An antibody Fv against a bacterial DUF4351 domain-containing protein

A glutamate stood out on the helical surface of the target, a bacterial DUF4351 domain-containing protein. Four side chains of the starting antibody converged on it, and two target leucines offered hydrophobic surface nearby. All structures and binding effects described here were computed, and none was measured.

Target sequence: MPSLAEKLIKQGEKMGEEKGKIEGKQELLIKSLRRKFNITPKEEKTIRSVTDEVKLDAAAEAVLDAKSKDEVLKLLGQ

Starting design: VH: EVQLVQSGAEVKKPGASVKVSCKASGYTSDTAIDHWVRQAPGQGLEWIGGILLLVGYPYYRRKFQGRVTMTADTSTSTVYMELSSLRSEDTAVYYCARAVRGRGSKGFPFYYWGQGTLVTVSS VL: DVQVTQSPSSLSASVGDRVTITCRSSQSIRRLSLFTYLSWYLHKPGKAPQLLIYDTSNRASGVPDRFSGSGSGTDFTLTISSLQPEDFATYYCLQSTLLLQTFGQGTKVEIK

A model of the two together, with the target as the first chain:
Amino acid sequence: MPSLAEKLIKQGEKMGEEKGKIEGKQELLIKSLRRKFNITPKEEKTIRSVTDEVKLDAAAEAVLDAKSKDEVLKLLGQ
Amino acid sequence: EVQLVQSGAEVKKPGASVKVSCKASGYTSDTAIDHWVRQAPGQGLEWIGGILLLVGYPYYRRKFQGRVTMTADTSTSTVYMELSSLRSEDTAVYYCARAVRGRGSKGFPFYYWGQGTLVTVSS
Amino acid sequence: DVQVTQSPSSLSASVGDRVTITCRSSQSIRRLSLFTYLSWYLHKPGKAPQLLIYDTSNRASGVPDRFSGSGSGTDFTLTISSLQPEDFATYYCLQSTLLLQTFGQGTKVEIK
């Protein structure tokens, strides 16, 4: 049986992995939007508040084909 | 038409690092994603990670996070994969592949593959 | 984590046989139809993998029409209608999103 400390370390690693995954998707989306469009600090803050992976993945794909940033940003609002 | 040419075979000791290159010819798309895939002896294909060429942003399979670094040099049309803290289990053929969306595809299939680079990790 | 399982892991067949290989995803069914894509690859020792089927059922350029793909949801199938000598290889399905890629474990098709 793993010790209590070992169990807590594994839980912290799992939570850090999930948080890092979301932050990575947010960062990719921000960089992609900056590359193709200008984004404001408010828009960047909005992106960093999104934790829904489906929305983040949809937006990241949409950036590749999008003609305006609003096409992408609306995928995050719902 | 895209051709991917990889650097030559490597022999390494445990604990070392290896850096494999993949040079593209005929490259025309910023929206391509370059991936690295390996096959250890007697094993299947294993995805390591990829790099979105639009922004040079790498994304790694969790298993390799902390040991792998992928970079792209757009001036030379070359991507690199560096794997550190090598173990015997890292002995494999390493492939680069380019995923593109286009010509009726909805996804990003791996249309183009490099020839493979054998990395052997032994004492 | 999404896992992708192929069945069978290996099979023996003769030239002319019909071969069916299945690929099953372990979860994330709500994302499979929107942003998840399924492709099939052929791999022979000493050669690079080769794309056969993309987006579930579309043959890549130059792939013979004896290869077909089908499926939806979590279950996908590659069929070779009449096996040829050059078809003895290992076959892989790949479940893809923009960022995440998961290969099946492979199906080795061997000559009987």
């Amino acid at each position: 049986m793993p010790s209590l400390a070992e169990k807590l370390i594994k839980q912290g690693e799992k939570m850090g992995e999930e948080k890092g995954k979301i932050e990575g998707k947010q960062e990719l989306l921000i960089k992609s939007l900056r590359r193709k469009f200008n984004i404001t600090p408010k828009e960047e803050k909005t992106i960093r508040s999104v934790t829904d992976e489906v929305k983040l993945d949809a937006a990241a794909e949409a950036v590749l084909d999008a003609k305006s940033k609003d096409e992408v940003l609306k995928l995050l609002g719902q | 038409e895209v051709q991917l040419v990889q650097s030559g075979a490597e022999v390494k000791k445990p604990g070392a690092s290896v850096k494999v290159s993949c040079k593209a010819s005929g490259y025309t798309s910023d929206t391509a994603i370059d991936h690295w895939v390996r096959q250890a002896p007697g094993q299947g294909l294993e995805w390591i990670g990829g790099i979105l060429l639009l922004v040079g942003y790498p994304y790694y399979r969790r298993k390799f996070q902390g040991r792998v670094t992928m970079t792209a040099d757009t001036s030379t049309s070359t991507v690199y994969m560096e794997l550190s803290s090598l173990r015997s289990e890292d002995t494999a053929v390493y492939y680069c592949a380019r995923a593109v969306r286009g010509r009726g595809s909805k996804g990003f299939p791996f249309y183009y593959w490099g020839q493979g680079t054998l990395v052997t990790v032994s004492s | 984590d999404v896992q992708v399982t192929q069945s069978p892991s290996s099979l023996s067949a003769s030239v002319g046989d019909r071969v069916t290989i299945t690929c099953r995803s372990s979860q994330s069914i709500r994302r499979l139809s929107l942003f998840t894509y399924l492709s099939w690859y052929l791999h022979k020792p000493g050669k690079a993998p080769q794309l056969l089927i993309y987006d579930t059922s579309n043959r890549a350029s130059g792939v013979p029409d004896r290869f077909s793909g089908s499926g939806s949801g979590t279950d996908f199938t590659l069929t070779i209608s009449s096996l040829q000598p050059e078809d003895f290889a290992t076959y892989y399905c790949l479940q893809s999103t923009l960022l995440l890629q998961t290969f099946g474990q492979g199906t080795k098709v061997e000559i009987k």

HC and LC mark the binder's heavy and light chains, and residues without either label belong to the target. Numbering runs sequentially along each chain and follows no antibody scheme.

The glutamate, E61, was met by HC R101, HC F108, LC Y37 and LC L98. HC T31, HC L52 and HC F108 lay against L64, while HC Y57 and LC L99 covered L28. HC L54 and HC V55 rested on the stretch from K31 to R35. Each candidate was built on the baseline, the best design up to that point, and compared with it.

1. HC R101->E reversed the charge of a CDR-H3 residue that formed salt bridges with E61 and D65. The substitution was predicted to be very harmful. No reliable binding pose emerged, probably because a carboxylate facing two acidic residues turned attraction into repulsion.

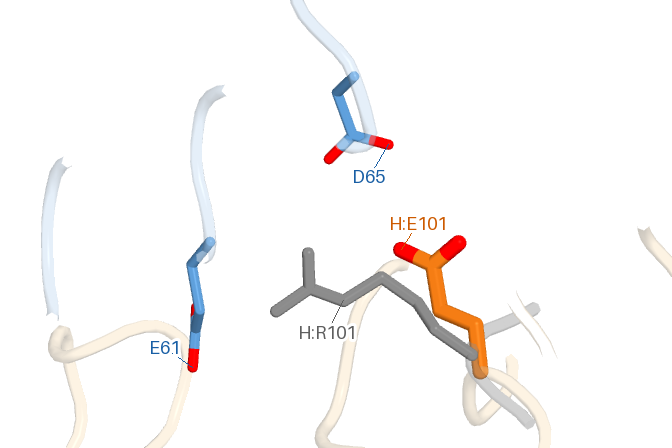
HC R101->E is laid onto the baseline pose beside E61 and D65, with the old side chain gray, the new one orange and target residues blue. Here and below, any dashes link polar atoms that lie close in one sampled model; the text follows the consensus of the predictions, so the two can differ.

2. LC T56->A shortened a CDR-L2 residue that had no consistent contact with the target. This change was predicted to be harmless. Alanine made no lasting contact either, and with nothing gained, the baseline kept threonine.

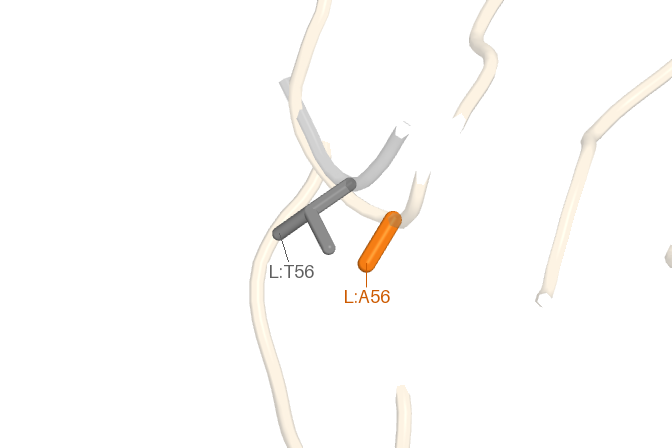
LC T56->A is shown with no target residue near enough to draw.

3. LC R31->L removed a positive charge from CDR-L1, where the arginine only grazed V54. The prediction was that it would be harmless. Leucine found no steady partner, which suggested that the glancing contact had contributed little. The baseline stood.

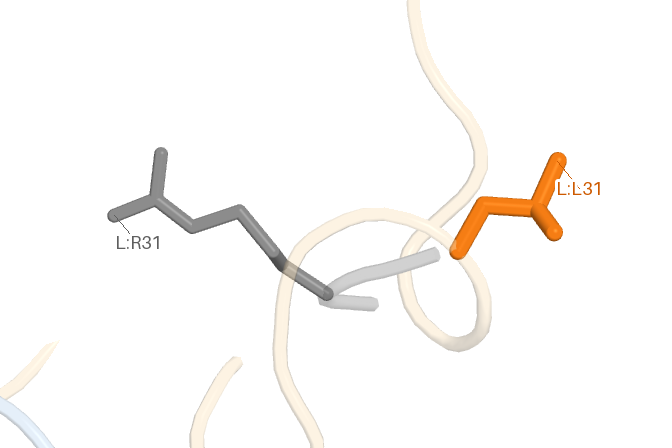
LC R31->L is shown with the baseline laid onto the candidate's pose and no target residue in range.

4. HC Y57->A took away the CDR-H2 ring that lay against L28. A strongly harmful effect was predicted. The candidate could not be placed on the target with confidence, and a methyl group was probably too small to cover the leucine as the ring had.

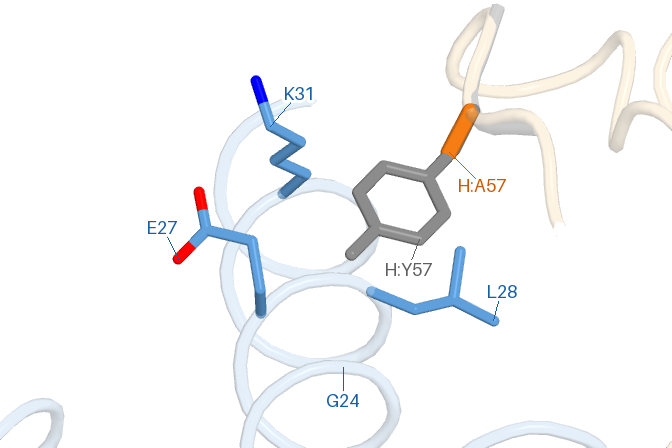
HC Y57->A is laid onto the baseline pose near G24, E27, L28 and K31.

5. LC L98->V altered a CDR-L3 side chain seated against A60 and E61. Valine was predicted to be harmful. The pose became uncertain, so its contacts could not be read. Although still hydrophobic, valine is shorter and branches closer to the backbone, and it may have fitted the space poorly.

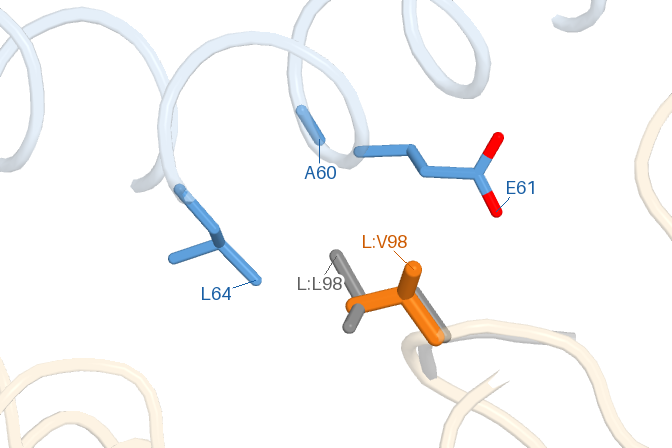
LC L98->V appears with A60, E61 and L64.

6. HC F108->H put a smaller, more polar ring in place of the CDR-H3 phenylalanine that touched E61 and L64. The exchange was predicted to be harmful. Histidine held no steady contact, and E61 also lost its salbridge partner HC R101 and its hydrogen bond and packing with LC Y37. The phenylalanine thus appeared to support the polar contacts around it.

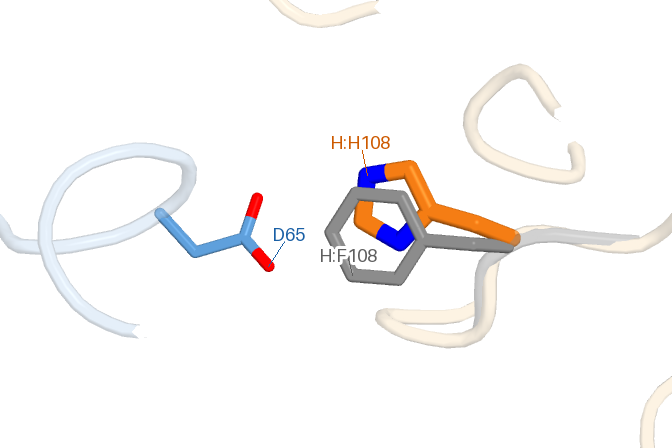
HC F108->H appears near D65, with the baseline laid onto the candidate's pose.

7. LC L98->Y placed an aromatic ring where leucine met A60 and E61. It too was predicted to be harmful, and no dependable pose was obtained. Since both a smaller and a larger residue had fared poorly, the position seemed to select for leucine's shape.

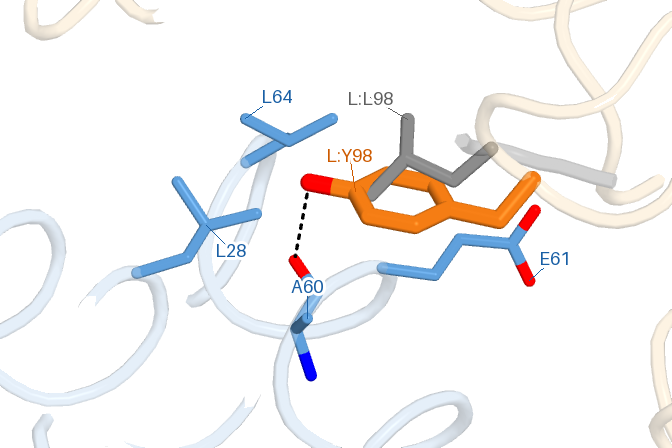
LC L98->Y is shown among L28, A60, E61 and L64.

8. HC T31->W enlarged a CDR-H1 residue that rested on L64. Tryptophan was predicted to be harmful there. The complex was too uncertain to show why, though the indole may have needed more room than the site allowed.

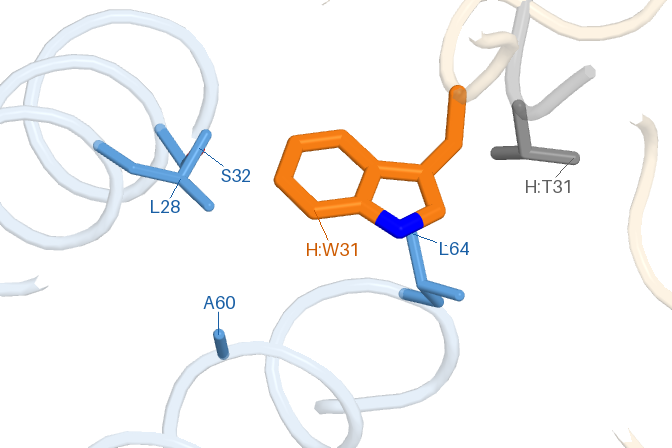
HC T31->W appears with L28, S32, A60 and L64.

9. HC Y59->G removed a CDR-H2 ring that had no persistent target contact. Its loss was predicted to be harmless, and the baseline was retained. Glycine likewise engaged nothing. The contrast with HC Y57 suggested that a tyrosine in this loop mattered when it actually covered target surface.

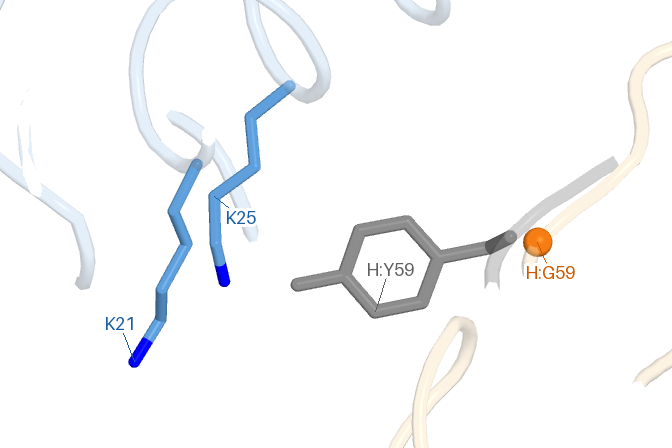
HC Y59->G is shown near K21 and K25.

10. LC Y37->A truncated the CDR-L1 tyrosine that lay against E61 and hydrogen-bonded to it. The predicted effect was harmful. No trustworthy pose remained, plausibly because alanine could supply neither the hydroxyl for the carboxylate nor the ring that flanked it.

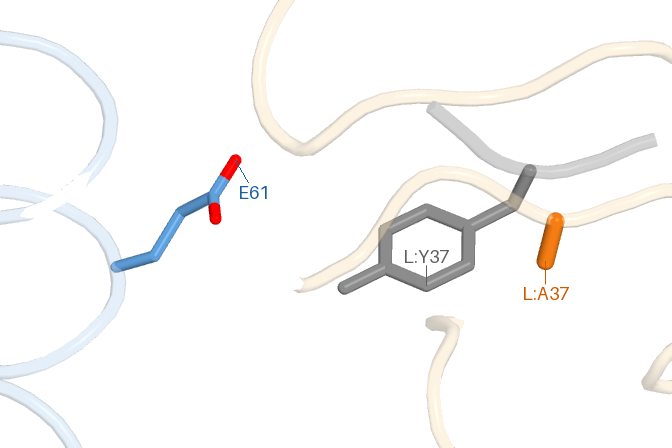
LC Y37->A appears beside E61.

11. HC L54->M changed a CDR-H2 residue that contacted S32 and R35 and made a backbone hydrogen bond to R35. Methionine was predicted to be harmless. It kept those interactions and also reached K36 and L64, while LC L98 lost contact with E61. The wider reach brought no evident net benefit, and the substitution was not carried forward.

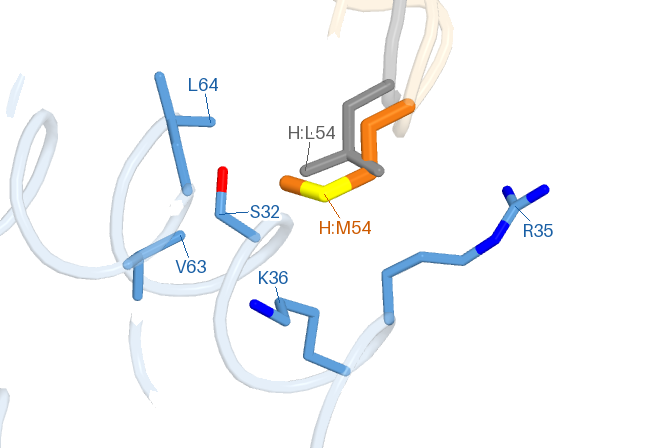
HC L54->M is shown with S32, R35, K36, V63 and L64.

12. LC L99->F introduced a ring at a CDR-L3 position where leucine touched only L28. The substitution was predicted to be helpful, and this candidate became the baseline. Phenylalanine retained L28 and added K25, D57 and A60, while elsewhere HC D30 gained a salt bridge with R35. The broader side chain probably filled the space between the two helical stretches more completely.

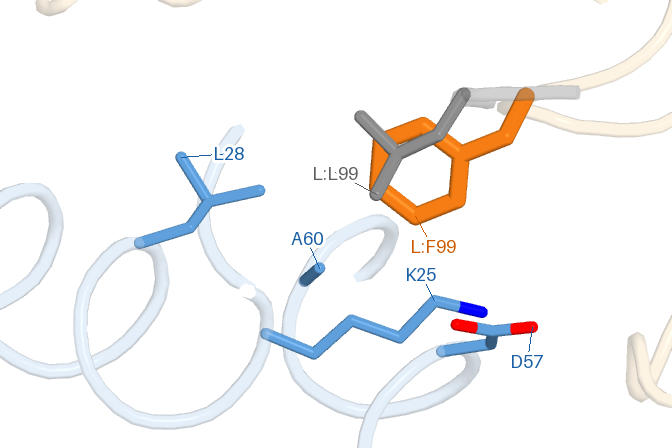
LC L99->F appears among K25, L28, D57 and A60.

13. LC L98->R, made with LC F99 in place, put a positive charge where leucine lay against A60 and E61. Arginine was predicted to be very harmful. It formed a salt bridge with E61 and touched L64, but the LC Y37 hydrogen bond to E61 disappeared, as did a contact that HC L54 made with L64 in this baseline. The new ion pair apparently could not repay the disruption, which again pointed to a space suited to leucine.

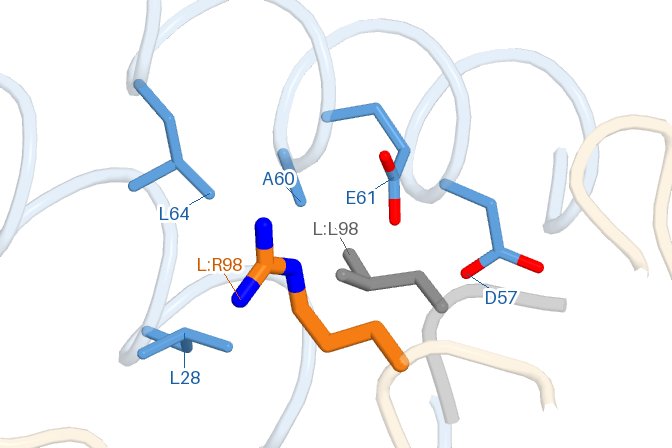
LC L98->R is shown with L28, D57, A60, E61 and L64.

14. HC T31->G removed the CDR-H1 side chain that rested on L64. A helpful effect was predicted, and the substitution joined LC L99->F in the baseline. Glycine itself only brushed L64, but HC I33 now settled against that leucine. Less bulk or a freer backbone may have let the loop approach more closely, a reading consistent with the poor result for tryptophan.

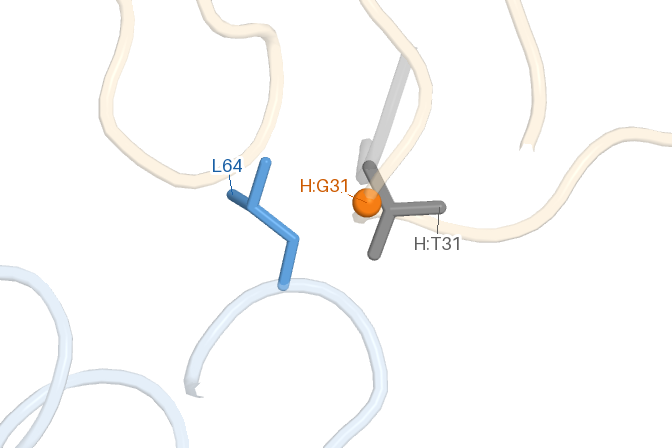
HC T31->G appears beside L64.

15. LC S33->G trimmed a CDR-L1 residue with no stable target contact. The change was predicted to be harmless. Glycine made only a marginal contact with V54, seemingly too little to matter, and the baseline kept serine.

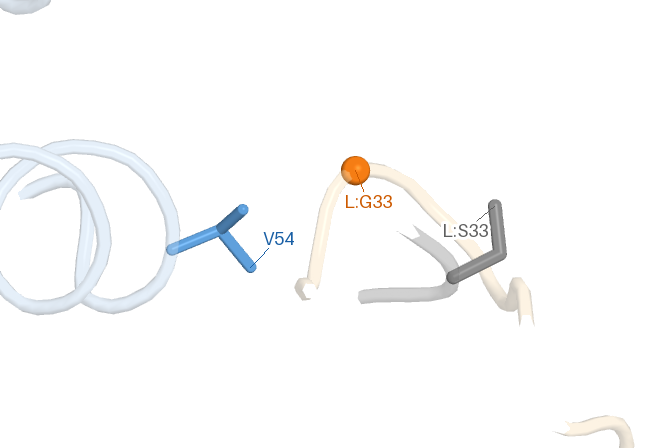
LC S33->G appears near V54, with the baseline laid onto the candidate's pose.

The best design overall carried LC L99->F + HC T31->G. It was predicted to be far better than the starting design, and its interface was modelled with confidence.

Final design: VH: EVQLVQSGAEVKKPGASVKVSCKASGYTSDGAIDHWVRQAPGQGLEWIGGILLLVGYPYYRRKFQGRVTMTADTSTSTVYMELSSLRSEDTAVYYCARAVRGRGSKGFPFYYWGQGTLVTVSS VL: DVQVTQSPSSLSASVGDRVTITCRSSQSIRRLSLFTYLSWYLHKPGKAPQLLIYDTSNRASGVPDRFSGSGSGTDFTLTISSLQPEDFATYYCLQSTLFLQTFGQGTKVEIK

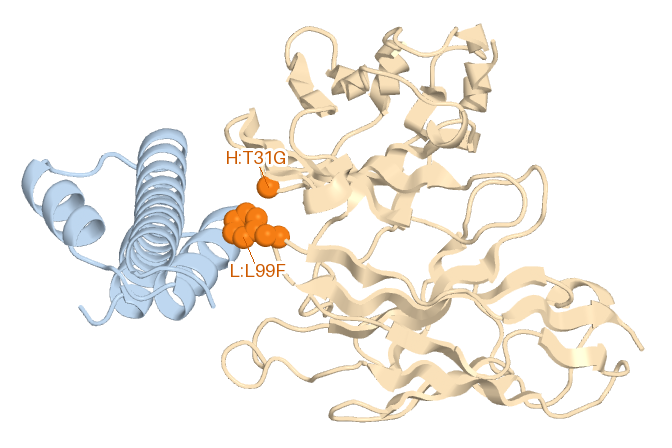
The whole final complex shows the target in pale blue and the binder in pale orange, with orange spheres marking LC L99->F + HC T31->G.

The predictions favored a binder that enclosed E61 with complementary groups: a positive arginine at HC 101 that also reached D65, a hydrogen-bonding tyrosine at LC 37, a nonpolar ring at HC 108 and a leucine at LC 98. Over L28 they favored aromatic side chains, tyrosine at HC 57 and phenylalanine at LC 99. Beside L64 they preferred glycine at HC 31, with HC I33 providing hydrophobic contact. HC 54 accepted leucine or methionine, and the substitutions tried at HC 59, LC 31, LC 33 and LC 56 made little difference. The predictions weighed against an acid facing E61 and D65, bulk at HC 31, and replacing the contacting rings with smaller groups. They also disfavored every replacement tried for LC L98, even one that added a salt bridge.